# An antibody Fv against a bacterial helix-turn-helix protein

The target is a bacterial protein containing a DNA-binding helix-turn-helix domain.

Target sequence: MNAGFETLIDHLVQGGFFLEEAVEILEKGMIERVLRRAEGNQSEAAKGLGIHRNTLLRKMVEYGIDGKRPRSKPVGKAGSSGKASDVPVRSRRRA

Starting design: VH: EVQLQESGPGLVKPSETLSLTCTVSGFSVSKYGVSWVRQPPGKGLEWLGVMTQLGLTYYNSVFKSRLTISKDNSKNQVSLKLSSVTAADTAVYYCARRSKKGLGLAYWGQGTLVTVSS VL: DIVLTQSPDSLAVSLGERATINCRASESLDFYGFDLLHWFQQKPGQPPKLLIYRASTRASGIPDRFSGSGSRTDFTLTISSLQAEDVAVYYCHQTYSYPWTFGGGTKVEIK

Predicted complex (target, then binder):
Amino acid sequence: MNAGFETLIDHLVQGGFFLEEAVEILEKGMIERVLRRAEGNQSEAAKGLGIHRNTLLRKMVEYGIDGKRPRSKPVGKAGSSGKASDVPVRSRRRA
Amino acid sequence: EVQLQESGPGLVKPSETLSLTCTVSGFSVSKYGVSWVRQPPGKGLEWLGVMTQLGLTYYNSVFKSRLTISKDNSKNQVSLKLSSVTAADTAVYYCARRSKKGLGLAYWGQGTLVTVSS
Amino acid sequence: DIVLTQSPDSLAVSLGERATINCRASESLDFYGFDLLHWFQQKPGQPPKLLIYRASTRASGIPDRFSGSGSRTDFTLTISSLQAEDVAVYYCHQTYSYPWTFGGGTKVEIK
């Protein structure tokens, strides 16, 4: 039995949250945790969430999640990455 | 257009029951909760309670023993009753509804002054 | 019950200068990444008007000079360049847990 989960459900119902808002909380929470585990690598986070990277980016904008990467290459992980020099807009590369 | 309007007697005698009605339009009380908030003259805002869209009620603990909030879905109304009133219950009474997104109270009635006096 | 303590109780600010209002909650208002703290403006004879919801998001139609910041227990409303029409009382309000509560208010005046 998971008392924490039941408490969350009770809080959402008692607080008058709409179902869409409850889903937003869950999605935002999962995205944030997976991004943290991936050290900001969006492609790795999207794989961990089982969604396309473009879907992740749309949800990050929708939920106000900062996509700033702390580093391009986490310790012990092979990230390819290529990087770019300036702050890109849409055309920076990214593979 | 979302609108809320408070109605009820403006003068109530001490020890009697204050009774107000919030009539809403532009939304259904079965889809949005409605809160009651009051403001004594020259003082701050006090949240009194809410009727949620699911029919649950939650009250300010100071007033819980005297306060009843009810609704009538067919009339699209939420009512407030406060029993055993004193001069300290003199206030402007508002009803309010949350925004469509988030829990902030975005829509307010104009408020109605209720004076408790003999 | 969650107590919201606003400071200062009142402040006078010259036109065009910054006004800063603090709200401190007796418990964290962080609900799974959302700070359920809201800011209202109230002018005499009017109902409160929602300015900021969830600590930092401006409500529709609110000018950019209003901003909210902070998290958990410490929150700030900033008016970056005070205008004459900003003379009002400002309230913080939490919807984290019942009973919902308001701060005591901060009166902002032109110096």
């Amino acid at each position: 039995m998971n008392a924490g989960f039941e408490t969350l459900i009770d809080h959402l119902v008692q607080g008058g949250f709409f179902l869409e808002e409850a889903v937003e909380i869950l999605e935002k929470g999962m995205i944030e945790r997976v991004l943290r585990r991936a050290e900001g690598n969006q492609s790795e986070a999207a794989k961990g969430l089982g969604i396309h990277r473009n879907t992740l980016l749309r949800k990050m904008v929708e939920y106000g999640i900062d996509g700033k990467r702390p580093r391009s290459k986490p310790v012990g992980k092979a990230g390819s990455s290529g990087k770019a020099s300036d702050v890109p807009v849409r055309s920076r590369r990214r593979a | 257009e979302v609108q809320l309007q408070e109605s009820g007697p403006g003068l109530v005698k001490p020890s009697e029951t204050l009774s107000l009605t919030c009539t809403v339009s532009g939304f259904s009380v079965s889809k949005y909760g409605v809160s009651w908030v009051r403001q004594p003259p020259g003082k701050g805002l006090e949240w009194l309670g809410v009727m949620t869209q699911l029919g649950l009620t939650y009250y300010n603990s100071v007033f819980k023993s005297r306060l009843t909030i009810s609704k009538d879905n067919s009339k699209n109304q939420v009512s407030l009753k406060l029993s055993s009133v004193t001069a300290a219950d003199t206030a402007v009474y508002y009803c309010a509804r949350r925004s469509k997104k988030g829990l902030g109270l975005a829509y307010w009635g104009q408020g109605t002054l209720v004076t408790v006096s003999s | 019950d969650i107590v919201l303590t606003q400071s200062p109780d009142s402040l006078a600010v010259s036109l065009g200068e910054r006004a800063t209002i603090n709200c401190r909650a007796s418990e964290s208002l962080d609900f799974y990444g959302f700070d359920l703290l809201h800011w209202f403006q109230q002018k005499p004879g009017q109902p409160p008007k929602l300015l900021i919801y969830r600590a930092s998001t401006r409500a529709s139609g609110i000018p950019d000079r209003f901003s909210g910041s902070g998290s958990r227990t410490d929150f700030t409303l900033t008016i970056s360049s005070l205008q004459a029409e900003d003379v009002a009382v400002y309230y913080c309000h939490q919807t984290y847990s019942y009973p919902w509560t308001f701060g005591g208010g901060t009166k902002v005046e032109i110096k």

The site comprises two helices and the loop between them. It offers a hydrophobic patch (Leu8, Leu12, Phe17, Phe18, Ile25) bordered by polar residues (His11, Gln14, Glu21, Glu24, Lys28). Antibody residues are marked VH or VL and numbered sequentially along each chain; unmarked residues belong to the target. All structures and effects described here come from computation, with outcomes judged by interface scores rather than by experiment. The starting design serves as the first lead.

1. The changes are VH Tyr58 to Glu, VH Arg98 to Ser, VL Tyr96 to Asn and VL Tyr98 to Leu. VH Arg98 forms a salt bridge with Glu21, lies against Phe18 and hydrogen-bonds to the Gly16 backbone. VH Tyr58 touches Gln14, VL Tyr98 hydrogen-bonds to its backbone, and VL Tyr96 has no steady partner. The design is far inferior by the score, and no reliable binding mode emerges. Losing the salt bridge may matter, although four simultaneous changes obscure the cause.

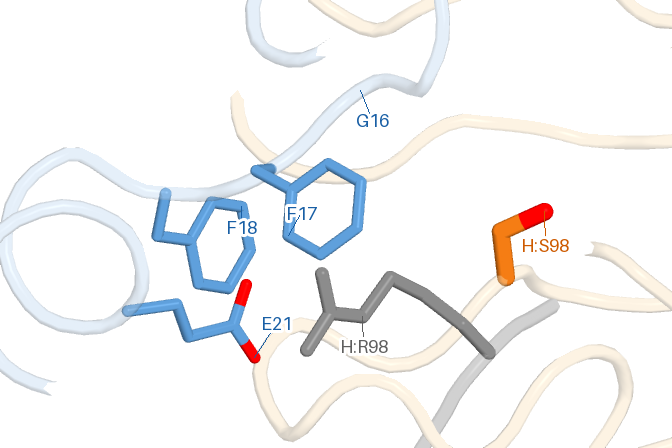
VH Arg98 to Ser, overlaid on the earlier pose near Gly16, Phe17, Phe18 and Glu21, with the old side chain gray, the new one orange and target residues blue. The close-ups each come from a single predicted structure, whose polar contacts are dashed; only those that persist from model to model count as bonds in the text.

2. VH Leu54, which grazes Val13, changes to Ile, and VL Phe31 and VL Phe34 both change to Tyr. VL Phe31 nestles among Leu8, His11, Leu12, Phe17 and Ile25, while VL Phe34 rests on Glu24, Ile25 and Lys28. The score is essentially unchanged, so the current lead stays. In a shifted pose, VL Tyr34 adds a hydrogen bond to Glu24, but VL Tyr31 loses Leu8 and His11. Gain and loss may cancel.

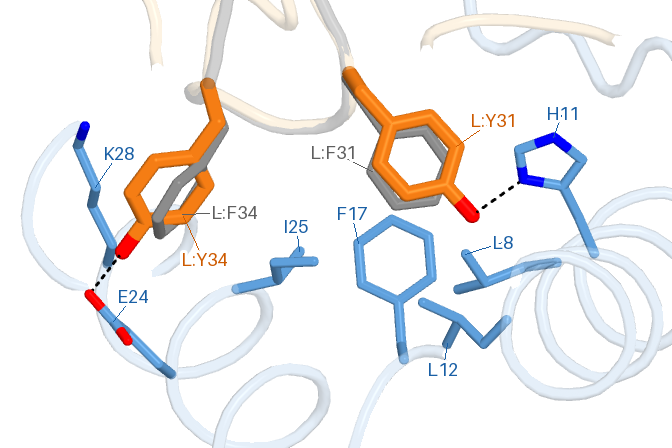
VL Phe31 to Tyr and VL Phe34 to Tyr, with the old binder overlaid on the new pose, near Leu8, His11, Glu24 and Ile25.

3. VH Arg98, the partner of Glu21, changes to Ile, and VL Phe34, on Glu24, Ile25 and Lys28, to Lys. A much weaker binder is expected, and its placement is uncertain. Isoleucine cannot pair with a carboxylate, and the new lysine may be repelled by Lys28.

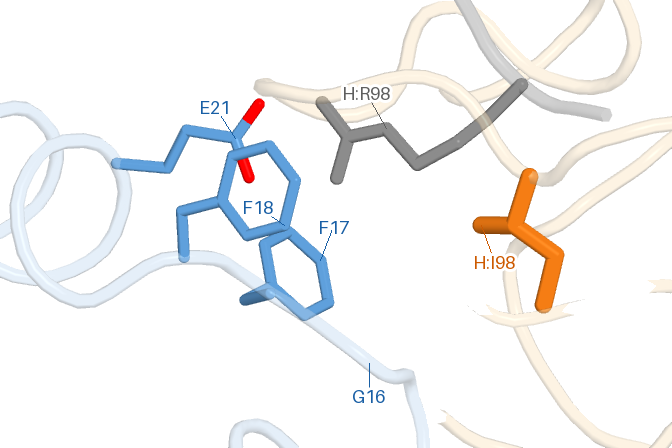
VH Arg98 to Ile, overlaid on the earlier pose, beside Gly16, Phe18 and Glu21.

4. This design combines VH Arg98 to Leu, VH Leu103 to Asn, VL Phe31 to Gln and VL Phe34 to Asp. The last three old residues cover Phe17 and Ile25 between them, and the arginine holds Glu21. By the score it is far inferior, with no dependable pose. Polar groups probably suit the hydrophobic patch poorly, and the arginine's charge is gone too.

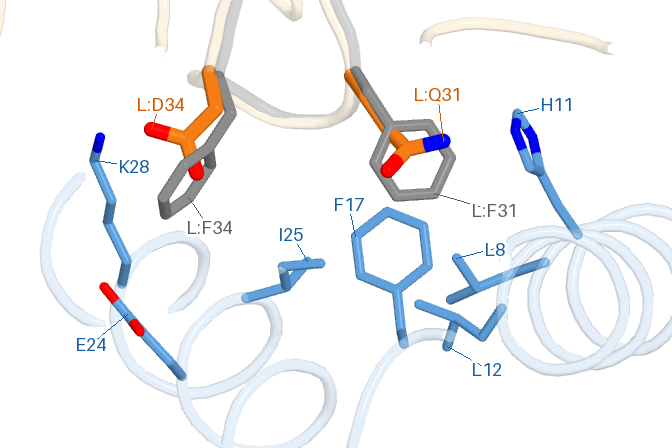
VL Phe31 to Gln and VL Phe34 to Asp, overlaid on the earlier pose, near Leu12, Phe17, Ile25 and Lys28.

5. The changes are VH Tyr32 to Lys, VH Leu54 to Tyr and VL Arg54 to Ser. VH Tyr32 leans on Phe18; the other two only brush Val13 and Glu24, respectively. The design is expected to be a weaker binder. Its contacts cannot be assigned with confidence, but removing a ring from Phe18, or a positive charge from near Glu24, could be responsible.

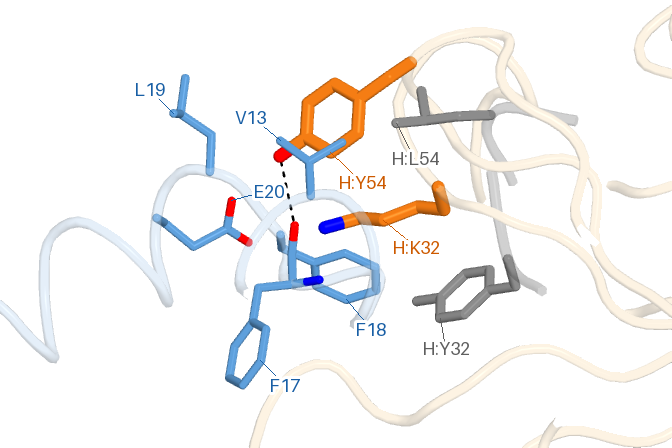
VH Leu54 to Tyr and VH Tyr32 to Lys, shown with Val13, Phe17, Phe18, Leu19 and Glu20.

6. VL Tyr32, which lies on Leu8 and Ile25, changes to Phe, and VL Tyr98, bonded to the Gln14 backbone, to Asn. The result is inferior by the score and lacks a trustworthy pose. Asparagine is probably too short to reproduce that bond, though the hydroxyl removed from VL Tyr32 may also count.

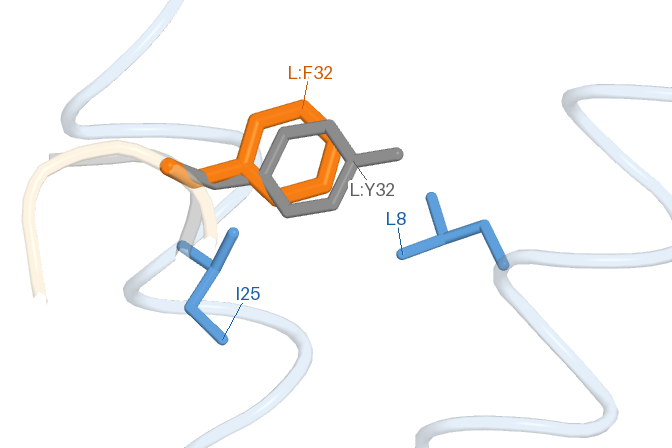
VL Tyr32 to Phe, beside Leu8 and Ile25.

7. Here the changes are VH Tyr32 to Trp, VH Gln53 to Trp, VH Leu56 to Lys and VL Tyr96 to Leu. The first old residue contacts Phe18, the second skims Gly16 and Phe18, and the others have no consistent contact. Weaker binding is expected, with the pose unresolved. Two bulky indoles may crowd the target's loop.

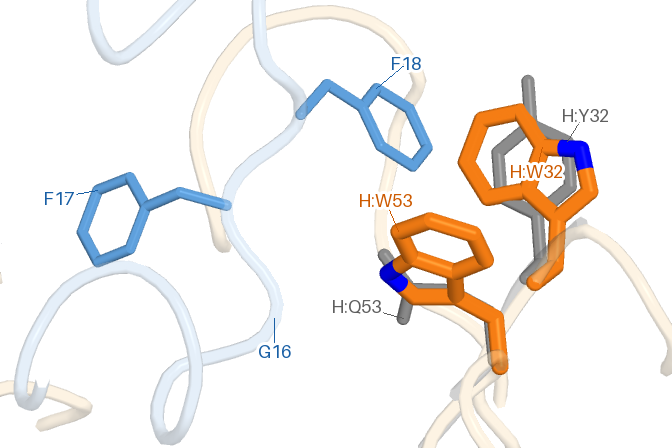
VH Gln53 to Trp and VH Tyr32 to Trp, overlaid on the earlier pose, at Gly16, Phe17 and Phe18.

8. VH Thr52 changes to Ala, VH Tyr58 to Trp, VL Tyr32 to Lys and VL Phe34 to Tyr. The VH pair adjoin Gln14, the threonine only loosely, and the VL rings share Ile25. This design is inferior by the score and has no well-defined pose. Since VL Tyr34 is tolerated in design 2, suspicion falls on the others, such as the charge introduced beside Leu8 and Ile25.

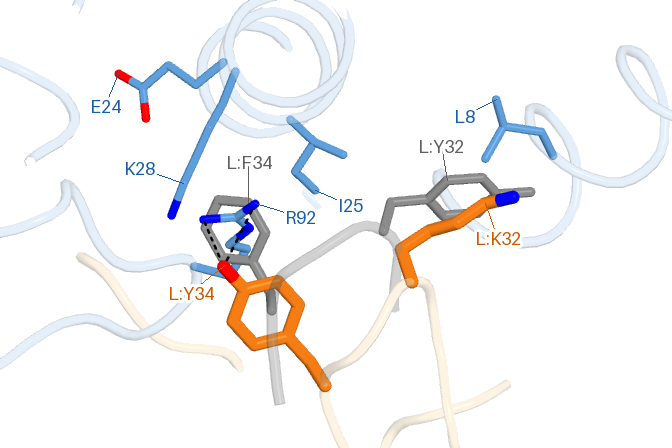
VL Phe34 to Tyr and VL Tyr32 to Lys, shown with Leu8, Glu24, Ile25, Lys28 and Arg92.

9. The changes are VL Phe31 to Leu, VL Gly33 to Arg, VL Phe34 to Tyr and VL Arg54 to Phe. The phenylalanines cover the hydrophobic patch, the glycine backbone hydrogen-bonds to Lys28, and the arginine grazes Glu24. The design is expected to be a weaker binder, and its pose is doubtful. Leucine may underfill the patch, while an arginine replacing the glycine could disturb the loop or repel Lys28.

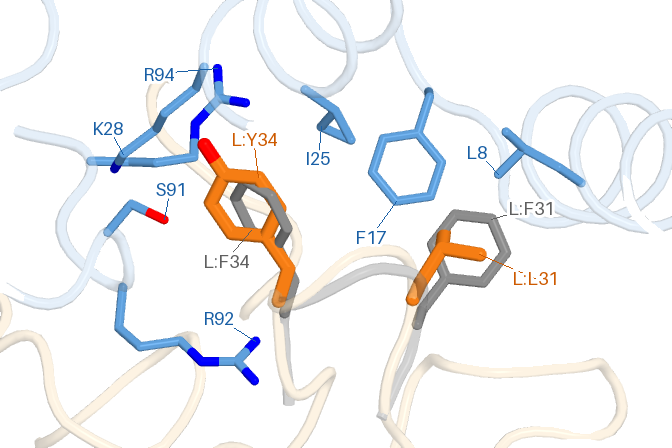
VL Phe31 to Leu and VL Phe34 to Tyr, with Leu8, Phe17, Ile25 and Lys28 among the target residues drawn.

10. VH Leu54 changes to Phe, VH Leu103 to Gln and VL Tyr96 to Asp. The first barely reaches Val13, the second rests on Phe17, and the third has no regular partner. The design is superior by the score and becomes the current lead. VH Phe54 now covers Val13 and Gly16. VH Gln103 keeps Phe17, touches Arg94 and hydrogen-bonds to Glu21. VL Asp96 forms salt bridges with Arg90 and Arg92 in the target's basic tail. As the pose shifts, VL Tyr32 gains a hydrogen bond to His11, while the bonds from VH Arg98 to Gly16 and from VH Gly102 to Glu21 disappear. Better packing and charge complementarity plausibly contribute, but no single change can be credited.

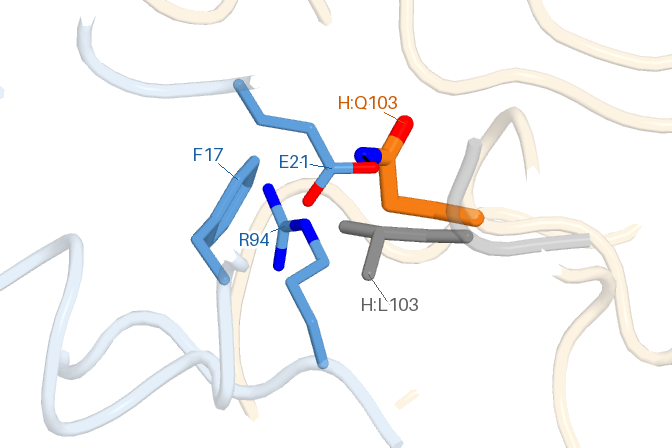
VH Leu103 to Gln, with the old binder overlaid on the new pose, beside Phe17, Glu21 and Arg94.

11. VH Arg98 changes to Leu and VL Tyr98 to Phe. In the current lead, the arginine pairs with Glu21 and touches Phe18 and Ala95. The tyrosine hydrogen-bonds to the backbones of Gln14, Arg93 and Arg94 and lies along Ser91 to Arg93. A far weaker binder is expected, and no convincing pose is found. Both changes preserve hydrophobic bulk, which suggests that the charge, the hydroxyl or both are needed.

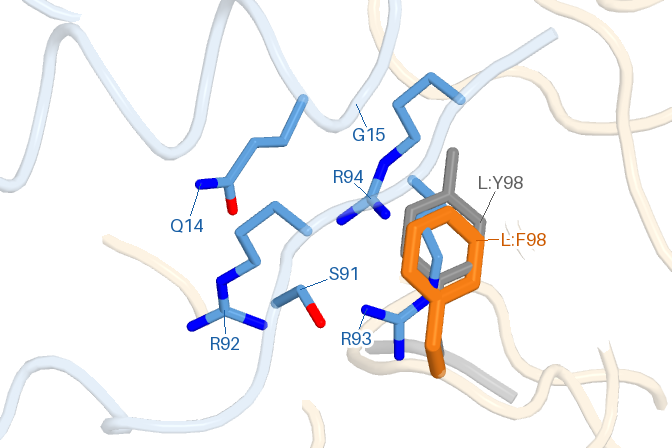
VL Tyr98 to Phe, overlaid on the earlier pose, near Gln14, Gly15 and Ser91 to Arg94.

12. VH Tyr32, against Phe18, changes to Phe, and VL Tyr98, bridging Gln14 and the tail, to Arg. By the score, the design is far inferior. In an altered pose, VH Phe32 retains Phe18, whereas VL Arg98 keeps only the bond to Gln14. VH Val50 and VL Trp100 also lose contacts with the tail. An added positive charge probably sits badly beside this arginine-rich segment.

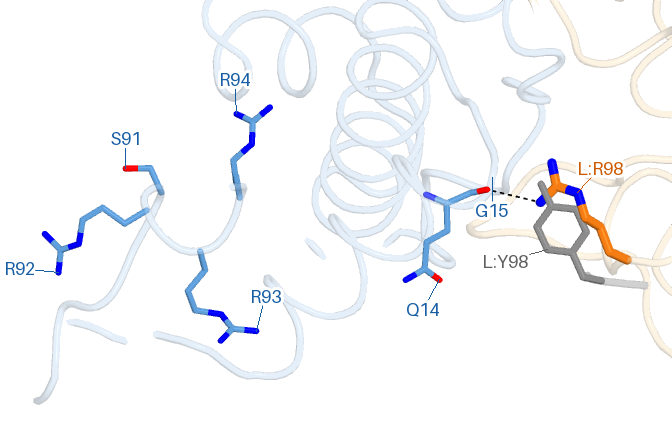
VL Tyr98 to Arg, near Gln14, Gly15 and Ser91 to Arg94.

13. The changes are VH Tyr58 to Phe, at Gln14, and VL Thr57 to Ser, which has no steady target contact. Expected to be a stronger binder, this design becomes the current lead. VH Phe58 still meets Gln14, so the hydroxyl appears dispensable. The pose moves, and VL Tyr98 gains packing on Gln14 while giving it up on Arg92 and Arg93. These contacts do not clearly explain the gain.

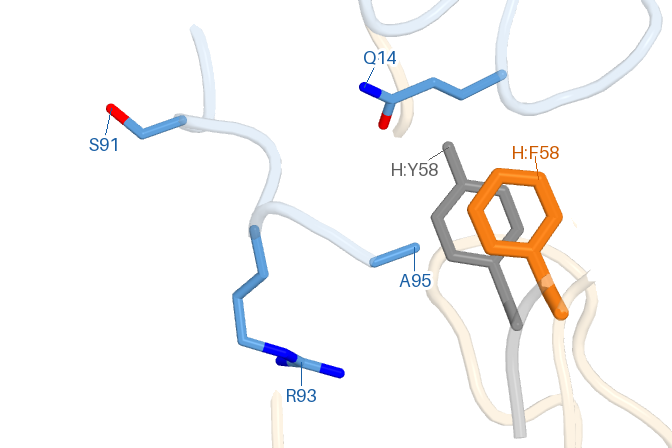
VH Tyr58 to Phe, shown with Gln14, Ser91, Arg93 and Ala95.

14. VH Val29 changes to Leu, VH Lys100 to Ser, VL Ser28 to Thr and VL Phe34 to Leu. VL Phe34 is the ring beside Glu24, Ile25 and Lys28; VH Lys100 only brushes Phe18 and Glu21, and the others make no lasting contact. The design is superior by the score and takes over as the current lead. VL Leu34 touches just Ile25, VH Lys31 gains Phe18, and VH Phe54 loses Gly16. The contacts leave the improvement unexplained, although a ring is evidently not required at VL position 34.

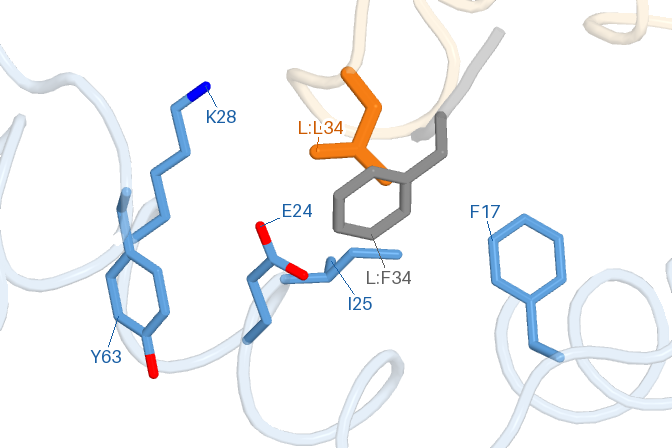
VL Phe34 to Leu, near Phe17, Glu24, Ile25, Lys28 and Tyr63.

15. VL Thr28 changes back to Ser, VL Leu34 back to Phe, and VL Phe31 to Leu. VL Phe31 spans His11, Leu12, Phe17, Ile25 and Arg90, VL Leu34 meets Ile25, and the threonine has no steady partner. The design is expected to be a much weaker binder. In a shifted pose, VL Leu31 reaches only Phe17, VL Tyr32 loses His11, and VL Phe34 regains Lys28. Both reversions restore residues of earlier leads, so losing the ring at VL position 31 is the likeliest cause.

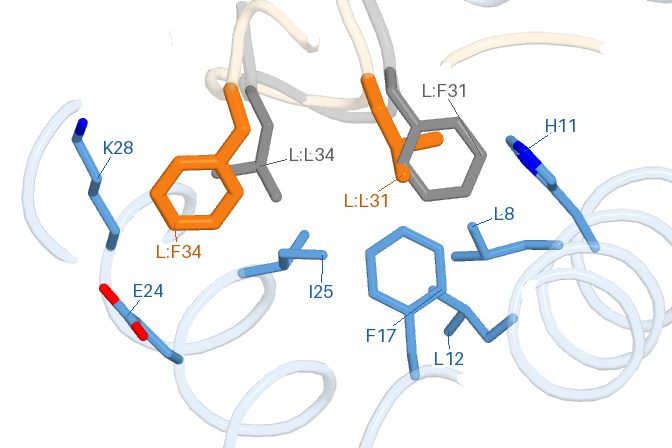
VL Phe31 to Leu and VL Leu34 to Phe, near His11, Leu12, Phe17, Ile25 and Lys28.

Design 14 is the best overall, carrying the changes of designs 10, 13 and 14. It is far superior to the start by the score, and its interface is predicted with confidence.

Final design: VH: EVQLQESGPGLVKPSETLSLTCTVSGFSLSKYGVSWVRQPPGKGLEWLGVMTQFGLTFYNSVFKSRLTISKDNSKNQVSLKLSSVTAADTAVYYCARRSSKGQGLAYWGQGTLVTVSS VL: DIVLTQSPDSLAVSLGERATINCRASETLDFYGLDLLHWFQQKPGQPPKLLIYRASSRASGIPDRFSGSGSRTDFTLTISSLQAEDVAVYYCHQTDSYPWTFGGGTKVEIK

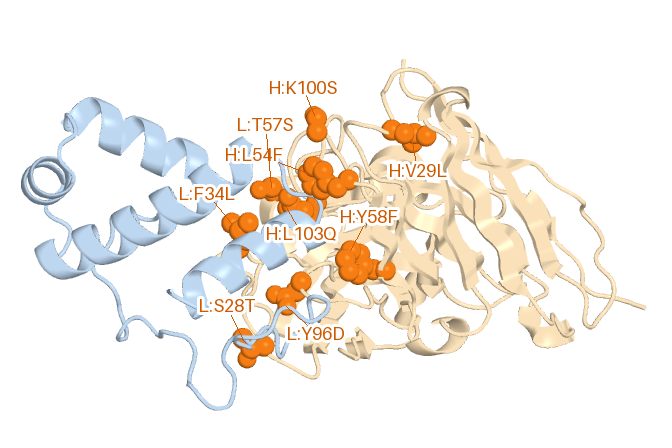
The whole final complex, with the target pale blue, the binder pale orange and side chains that differ from the start as orange spheres.

The predictions favor an aromatic ring at VL position 31, over Leu12, Phe17 and Ile25, flanked by VL Tyr32 at Leu8 and His11, VL Gly33 at Lys28, and a hydrophobic residue at VL position 34, where leucine suffices. They favor VH Arg98 opposite Glu21 and VL Tyr98 between Gln14 and the tail; every design replacing either fares worse, though always alongside other changes. The best combination also sets rings against Phe18, Val13 and Gln14 (VH Tyr32, VH Phe54, VH Phe58), VH Gln103 at Phe17 and Glu21, VL Arg54 between Glu21 and Glu24, and VL Asp96 opposite Arg90. The predictions argue against charged or undersized side chains on the hydrophobic patch, crowding near Phe18, and added positive charge beside Lys28 or the tail.